Student: A tryptophan sits on a strand at this site on homogentisate 1,2-dioxygenase from Hyphomicrobiales, and an 81-residue minibinder lies against it.

The target sequence is: MRRTSVLVGLLLLGSAPALAAEEPSGCDKFKWPIDRERAALTAPDRAKLTSGNEFAALPASGFTLTLVAPADAKLPTPPERAPKDSTFAGFTSFKTTPKAGLYTISLSSGAWLDVVQDGHFLKPKAFSGATDCDGIRKTVKFELSASPFVLQISGAKENSISVAILPAE

The starting binder is: MDLEVARETAEELLDLIYQVEDDPQPARFDLNKALEQAENEEEFAAYLEAIIRRFERYNDDREIGRKLERVLERYRRFIAQ

Structure prediction before any mutation:
């Protein structure tokens, strides 16, 4: 006898269950190892910079960026959607040319992260995030060309964020 | 698949998610992946469904959740004809 397709239900029961699941929580929920990124984001010697900072060389460690209201941020390349007024934004630029290759760019808290190189937004290659992991909230892989670039942050809940830029290997 | 309709559907989903999420960029990444990797309309709809279920798991805005479901339902009706 062949299996017959089962009619899916119908009558599921009165109420749909409420969503009970929480956001992914814990350092083990990241899609790749984050030990280097987390160390850079929590290093006590992080440079503290304001939006609009220019790096002459790619920094070896993490840094903290002070953010401002969106109207004051003057992001060099407007994000695809206007940031909400209740959030913070800022940018820093890198005048040196990085070695071309895959990099992780990691943030201490949630925000929209754009990388602008050669006049256009880079598409992320991979994306991972989790809550309840001290020092790191999200990490994104970008393929950088050997060209100067701008890192733009928008949609941040607070006026400060730590950033780390590392070769992914 | 009809890329114009698929892109319009993805943008509508992102607009809804952006209304309520502080950081909608993961949704942008997943929608772009769906547009790049889906081989047909049914697979694209499955990607959209997965994105909506993740939203509903981590966000309790039921009105936006219902709007997301209606966008998916409209797309499924479009491809069923």
């Amino acid at each position: 006898m062949r299996r017959t397709s089962v009619l899916v239900g119908l009558l599921l029961l009165g109420s749909a269950p409420a969503l009970a699941a929480e956001e992914p929580s814990g350092c083990d929920k990241f899609k790749w190892p984050i030990d280097r990124e987390r160390a850079a984001l929590t290093a006590p010697d992080r440079a503290k910079l304001t939006s609009g900072n220019e790096f002459a060389a790619l920094p070896a460690s993490g840094f903290t960026l002070t953010l401002v209201a969106p109207a004051d941020a003057k992001l060099p390349t407007p994000p695809e959607r206007a940031p909400k007024d209740s959030t913070f934004a800022g940018f820093t630029s890198f005048k040196t040319t990085p070695k071309a290759g895959l990099y992780t760019i990691s943030l201490s808290s949630g925000a929209w992260l754009d990388v602008v190189q050669d006049g256009h937004f880079l598409k992320p290659k991979a994306f991972s995030g989790a809550t309840d992991c001290d020092g790191i909230r999200k990490t994104v892989k970008f393929e950088l060309s050997a060209s100067p670039f701008v890192l733009q942050i928008s949609g941040a809940k607070e006026n400060s964020i730590s950033v780390a830029i590392l070769p992914a290997e | 698949m009809d890329l114009e309709v698929a892109r319009e559907t993805a943008e509508e989903l992102l607009d809804l998610i952006y209304q309520v999420e502080d950081d909608p960029q993961p949704a942008r990444f997943d929608l772009n992946k769906a547009l790049e990797q889906a081989e047909n309309e049914e697979e694209f709809a499955a990607y959209l469904e997965a994105i909506i279920r993740r939203f509903e798991r981590y966000n309790d805005d039921r009105e936006i959740g219902r709007k997301l479901e209606r966008v998916l339902e409209r797309y499924r009706r479009f491809i069923a004809q």

How do they meet?

Tutor: Every structure and outcome here is a computed prediction, with nothing measured in an assay. The binder's first helix faces the target loop carrying R81. Its second helix covers that tryptophan, target W112, and nearby F127, with salt bridges around the edges. The starting binder is our first parent sequence.

Student: What is your verdict on P24→V: a help, a hindrance, or neither?

Tutor: A predicted hindrance. Valine still rests against target W112, as proline does, but the binder shifts and its D22 stops packing against target K157, pairing with K84 instead. Proline's rigidity may help set the start of the second helix.

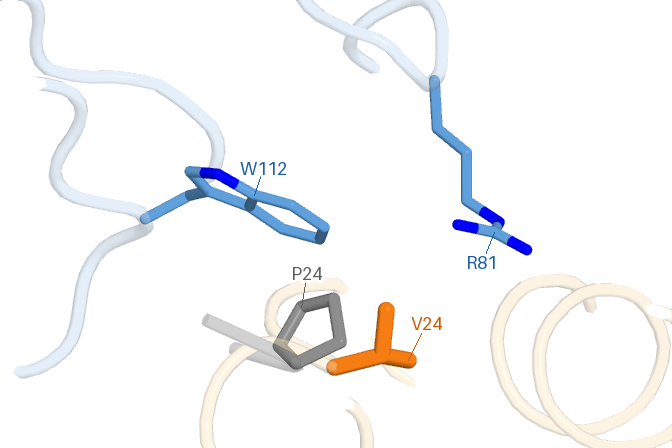
P24→V beside target R81 and W112, with the old side chain gray, the new one orange and target residues blue. Only one of the repeated predictions is pictured each time, with dashes for its possible hydrogen bonds; some don't hold up in repeat predictions, and the text doesn't count them.

Student: Evaluate D30→A: better binder, worse, or equivalent?

Tutor: Much worse in the prediction, with no reliable placement on the target. Binder D30, in the second helix, has no steady target contact in this parent, so contacts don't explain the loss.

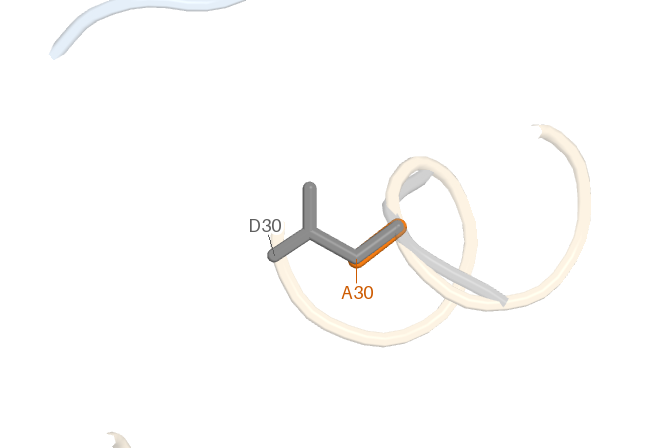
D30→A laid onto the parent's pose, with no target residue close enough to draw.

Student: Would F29→Y make the binder better?

Tutor: Probably not; it looks far worse, and no convincing complex forms. Binder F29 lies along the target strand region from P124 to F127. Tyrosine adds only a hydroxyl, so that surface may lack room or a partner for it.

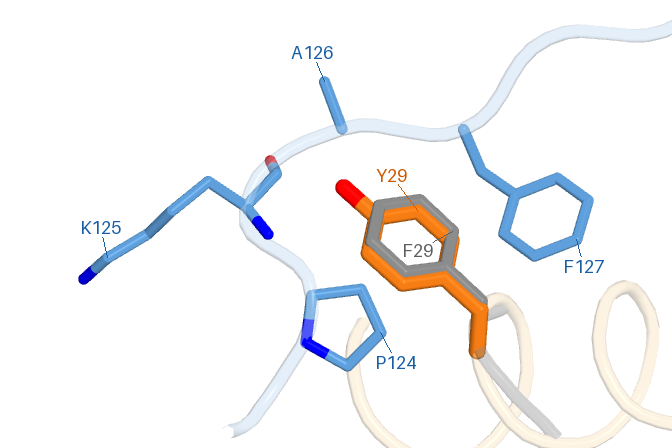
F29→Y laid onto the parent's pose, with target P124, K125, A126 and F127.

Student: Does L14→M help or hinder?

Tutor: It is predicted to help. Leucine in the first helix packs against target R81, while the longer, more flexible methionine also reaches W112. That reach plausibly outweighs what the shifted pose gives up, including binder E36's salt bridge to target K123. This design becomes the parent sequence.

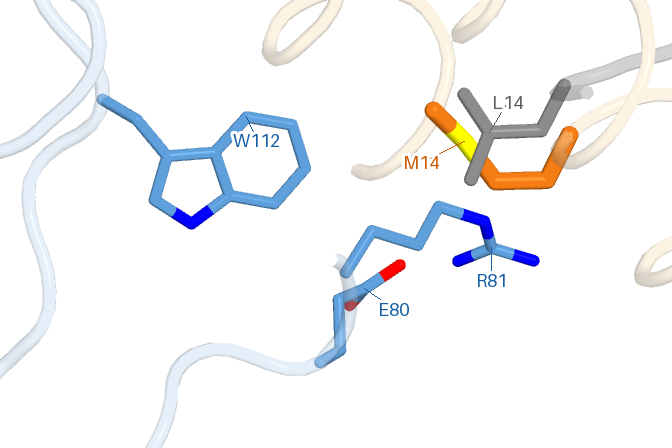
L14→M with target E80, R81 and W112.

Student: How does P26→G compare?

Tutor: Equivalent, by prediction. Proline in the second helix leans on target F127, which glycine hardly reaches. The binder resettles, and new contacts, such as a salt bridge from its D23 to target R137, may compensate. The parent keeps proline.

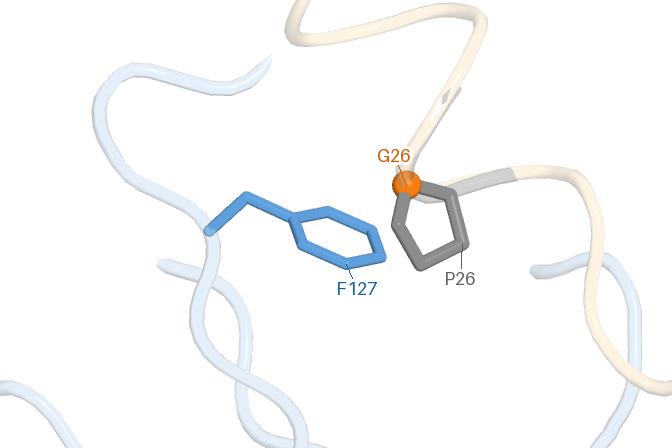
P26→G near target F127, with the old binder laid onto the new pose.

Student: Would N59→Y be an improvement?

Tutor: Probably not; it looks much worse. This binder loop asparagine has no steady target contact. Tyrosine packs against target P124, but with the binder in a different pose, so the new contact seems a poor trade for the old arrangement.

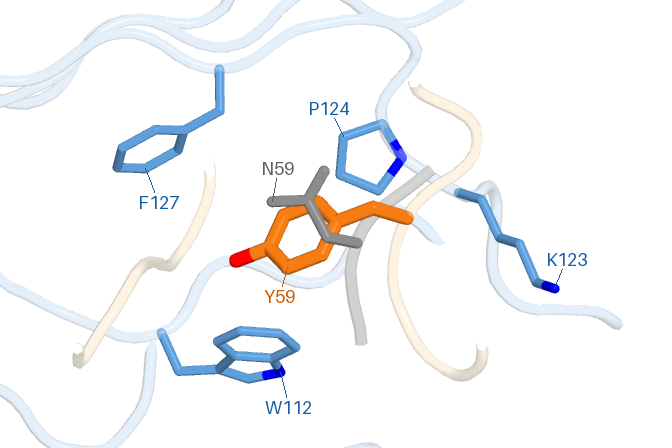
N59→Y with target W112, K123, P124 and F127, the old binder laid onto the new pose.

Student: Your verdict on Y18→R?

Tutor: A large predicted hindrance. The tyrosine, in the first helix, packs against target R81, A82 and W112 and hydrogen-bonds to the loop's backbone. Arginine keeps some loop contacts but loses W112 and brings a positive charge close to R81, which probably adds repulsion.

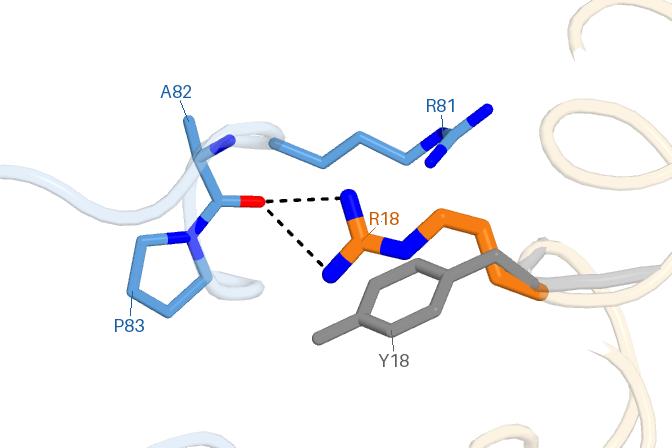
Y18→R with target R81, A82 and P83, the old binder laid onto the new pose.

Student: Is E36→Y better, worse, or equivalent?

Tutor: Far worse, as modelled, and the binder finds no dependable position. In this parent the glutamate, on the second helix, only grazes target K123. Losing a negative charge near that lysine may matter, but so faint a contact hardly explains the size of the drop.

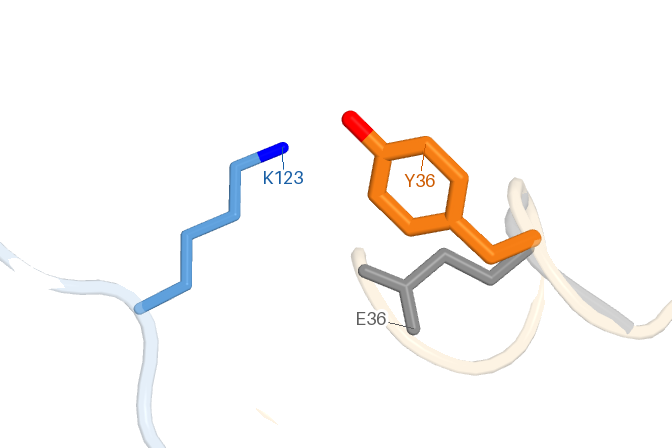
E36→Y laid onto the parent's pose, with target K123.

Student: Would Y18→E improve binding?

Tutor: Probably not; the prediction is worse. Glutamate forms a salt bridge with target R81 but gives up the packing on W112 and the hydrogen bonds to the loop's backbone. Binder R28 also loses its bridge to target E80. Both charges fall short here, suggesting that tyrosine's ring and hydroxyl matter more.

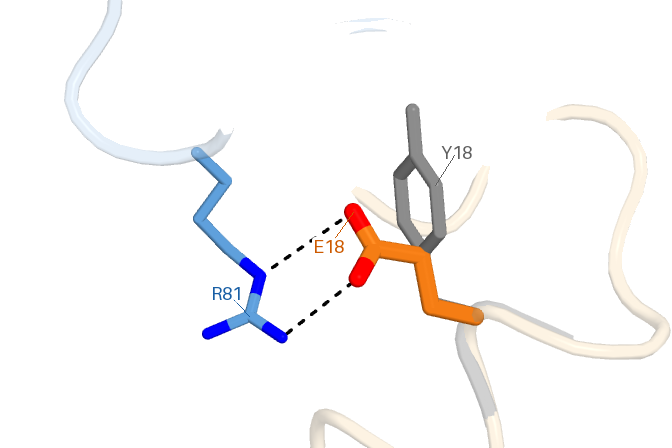
Y18→E with target R81, the old binder laid onto the new pose.

Student: Is E56→I a help, a hindrance, or neither?

Tutor: A predicted help, although neither side chain at this third-helix position steadily touches the target. The pose shifts: binder P26 and F29 now pack against target A21 and A20, and binder Q25 regains target L113 while losing a hydrogen bond to K138. The effect is presumably indirect, perhaps through how the binder's helices sit together. The parent sequence now carries L14→M + E56→I.

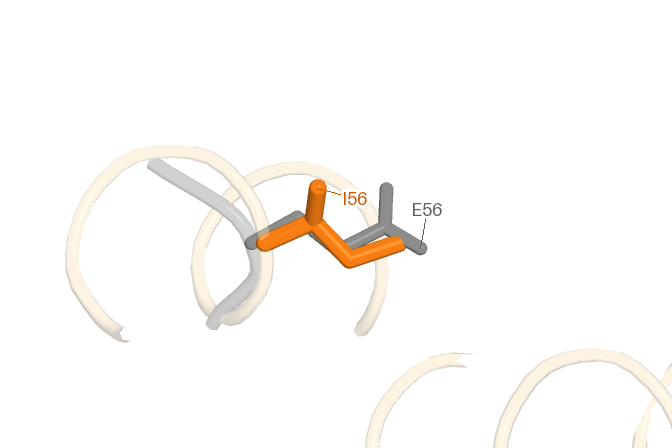
E56→I with the old binder laid onto the new pose and no target residue close enough to draw.

Student: How would you rate D30→E?

Tutor: A worse binder, by prediction. In the present parent, binder D30 packs against target L19 and A20 and hydrogen-bonds to the backbone of A20 and A21. Glutamate has the same charge but holds none of these contacts, so aspartate's shorter reach seems to fit this loop.

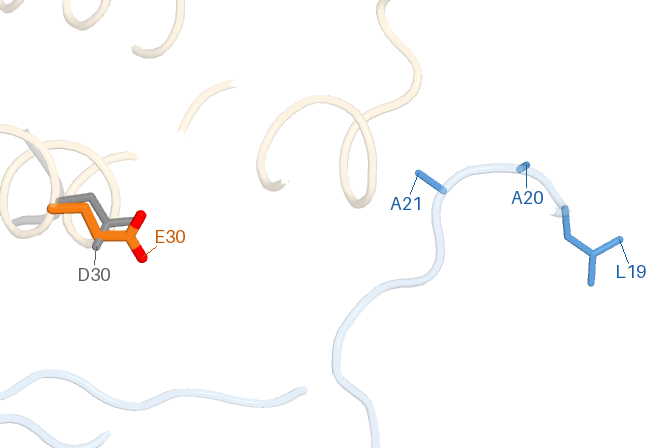
D30→E with target L19, A20 and A21.

Student: Would E36→D make it better?

Tutor: Probably not; it looks worse. Binder E36 bridges to target K123 in this parent, and aspartate appears too short to do so. The pose also shifts, costing packing against target L19, A20 and A21.

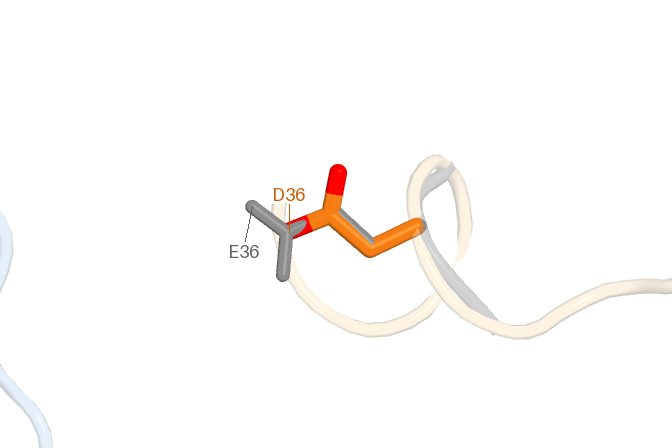
E36→D with the old binder laid onto the new pose and no target residue close enough to draw.

Student: What is the verdict on D22→Y?

Tutor: A major hindrance in the prediction, leaving no credible complex. The aspartate, in the loop between the binder's first two helices, packs against target K157 and forms a salt bridge with it. A bulky, neutral tyrosine cannot supply that charge pairing, which may be the reason.

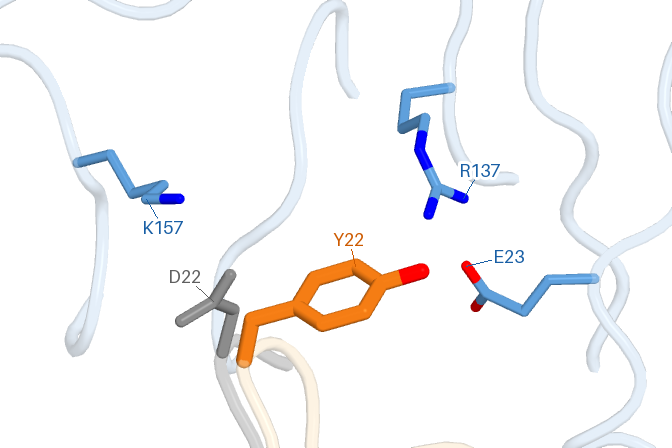
D22→Y laid onto the parent's pose, with target E23, R137 and K157.

Student: Evaluate Q25→Y.

Tutor: Predicted to be much worse, with no trustworthy pose. Binder Q25, early in the second helix, nestles among target W112, L113 and F127 and hydrogen-bonds to the backbone of L113. A rigid ring probably cannot fit there and reproduce the amide's bond.

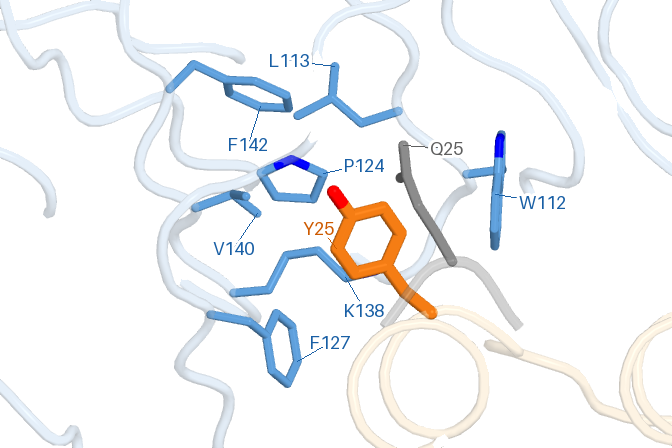
Q25→Y with target W112, L113, F127 and K138 among the surrounding residues.

Student: Would E11→D strengthen binding?

Tutor: Probably not; the prediction looks unchanged. The first-helix glutamate bridges to target R81, while aspartate scarcely touches it. That bridge seems dispensable, perhaps because binder D15 also pairs with R81. The parent keeps glutamate.

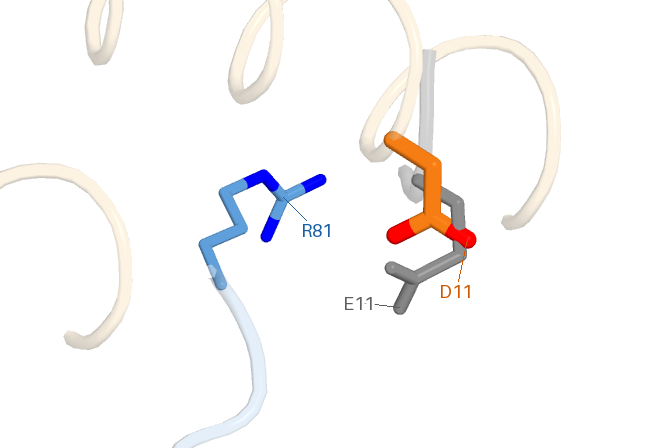
E11→D with target R81.

Student: Does Q25→R help, hinder, or do neither?

Tutor: It is predicted to hinder severely, and the binder's placement becomes uncertain. Arginine can donate hydrogen bonds, but it is longer than glutamine and would bring positive charge near target K138. Like tyrosine, it may simply be too large for the niche beside target W112 and F127.

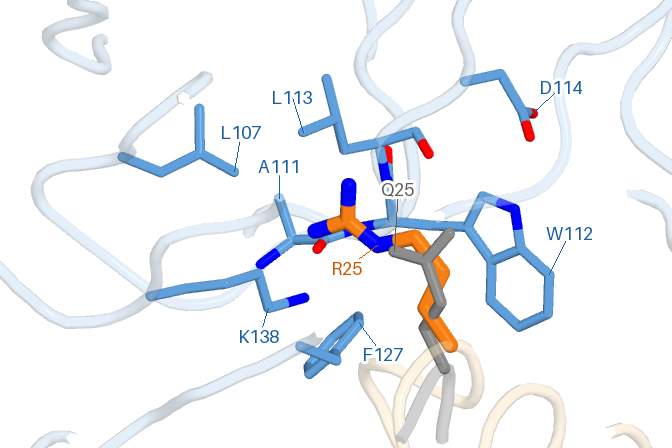
Q25→R laid onto the parent's pose, with target W112, L113, F127 and K138 among its neighbors.

Student: Better, worse, or equivalent with R54→E?

Tutor: Worse, as computed. From the third helix, binder R54 lies against target L19, A21 and E22. Glutamate only brushes this loop, and binder D30 loses its hydrogen bond to target A21. A shorter, negative side chain probably suits a loop containing E22 and E23 poorly.

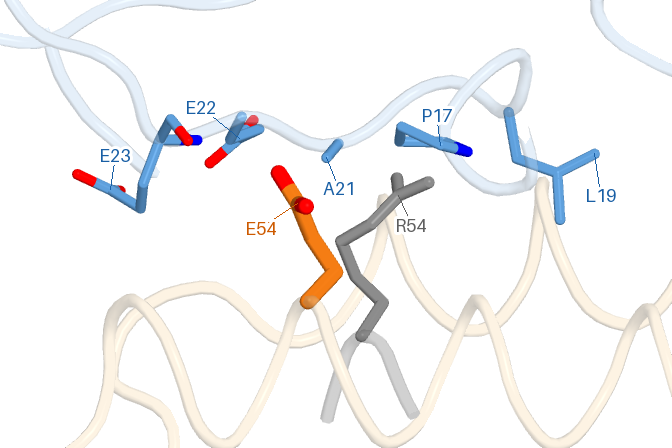
R54→E with target P17, L19, A21, E22 and E23.

Student: Would D30→A improve the current parent?

Tutor: Probably not; it looks worse, though the drop is smaller than in the starting binder. Alanine loses aspartate's packing and its hydrogen bonds to the backbone of target A20 and A21, and binder F29 and R54 lose some contact with that loop too. As with glutamate, this suggests that aspartate helps hold the loop against the binder.

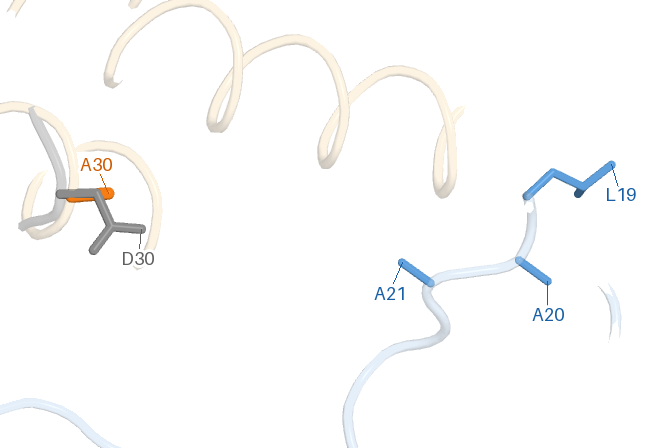
D30→A with target L19, A20 and A21.

Student: Which design comes out best overall?

Tutor: The one with L14→M + E56→I. It is predicted to bind far better than the start, with a confidently modelled interface.

Its sequence is: MDLEVARETAEELMDLIYQVEDDPQPARFDLNKALEQAENEEEFAAYLEAIIRRFIRYNDDREIGRKLERVLERYRRFIAQ

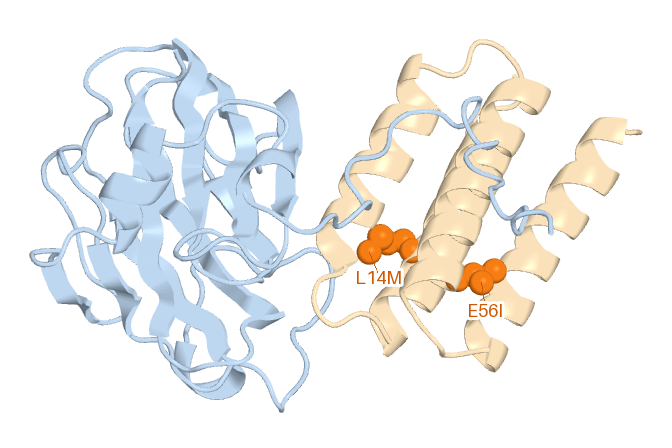
The whole final complex, with the target pale blue, the binder pale orange and the side chains of L14→M + E56→I as orange spheres.

Student: So what does this target want from a binder?

Tutor: The predictions favor close packing around target W112 and F127. On the binder, that means a flexible methionine at 14 and tyrosine at 18 spanning target R81 and W112, proline at 24, glutamine at 25 bonding to the target backbone, and phenylalanine at 29.

Around that core, they favor binder D22 paired with target K157, and a glutamate at 36 long enough to reach target K123. The target loop around L19 to E22 is best met by binder D30 and R54. Isoleucine is favored over glutamate at binder position 56, apparently indirectly, while positions 11 and 26 tolerate the smaller residues tried.

They disfavor charged replacements for binder Y18, larger side chains at 25, a hydroxyl at 29, and tyrosine at 22, 36 or 59. Even keeping the charge is not enough at 30 and 36, where side-chain length appears to matter too.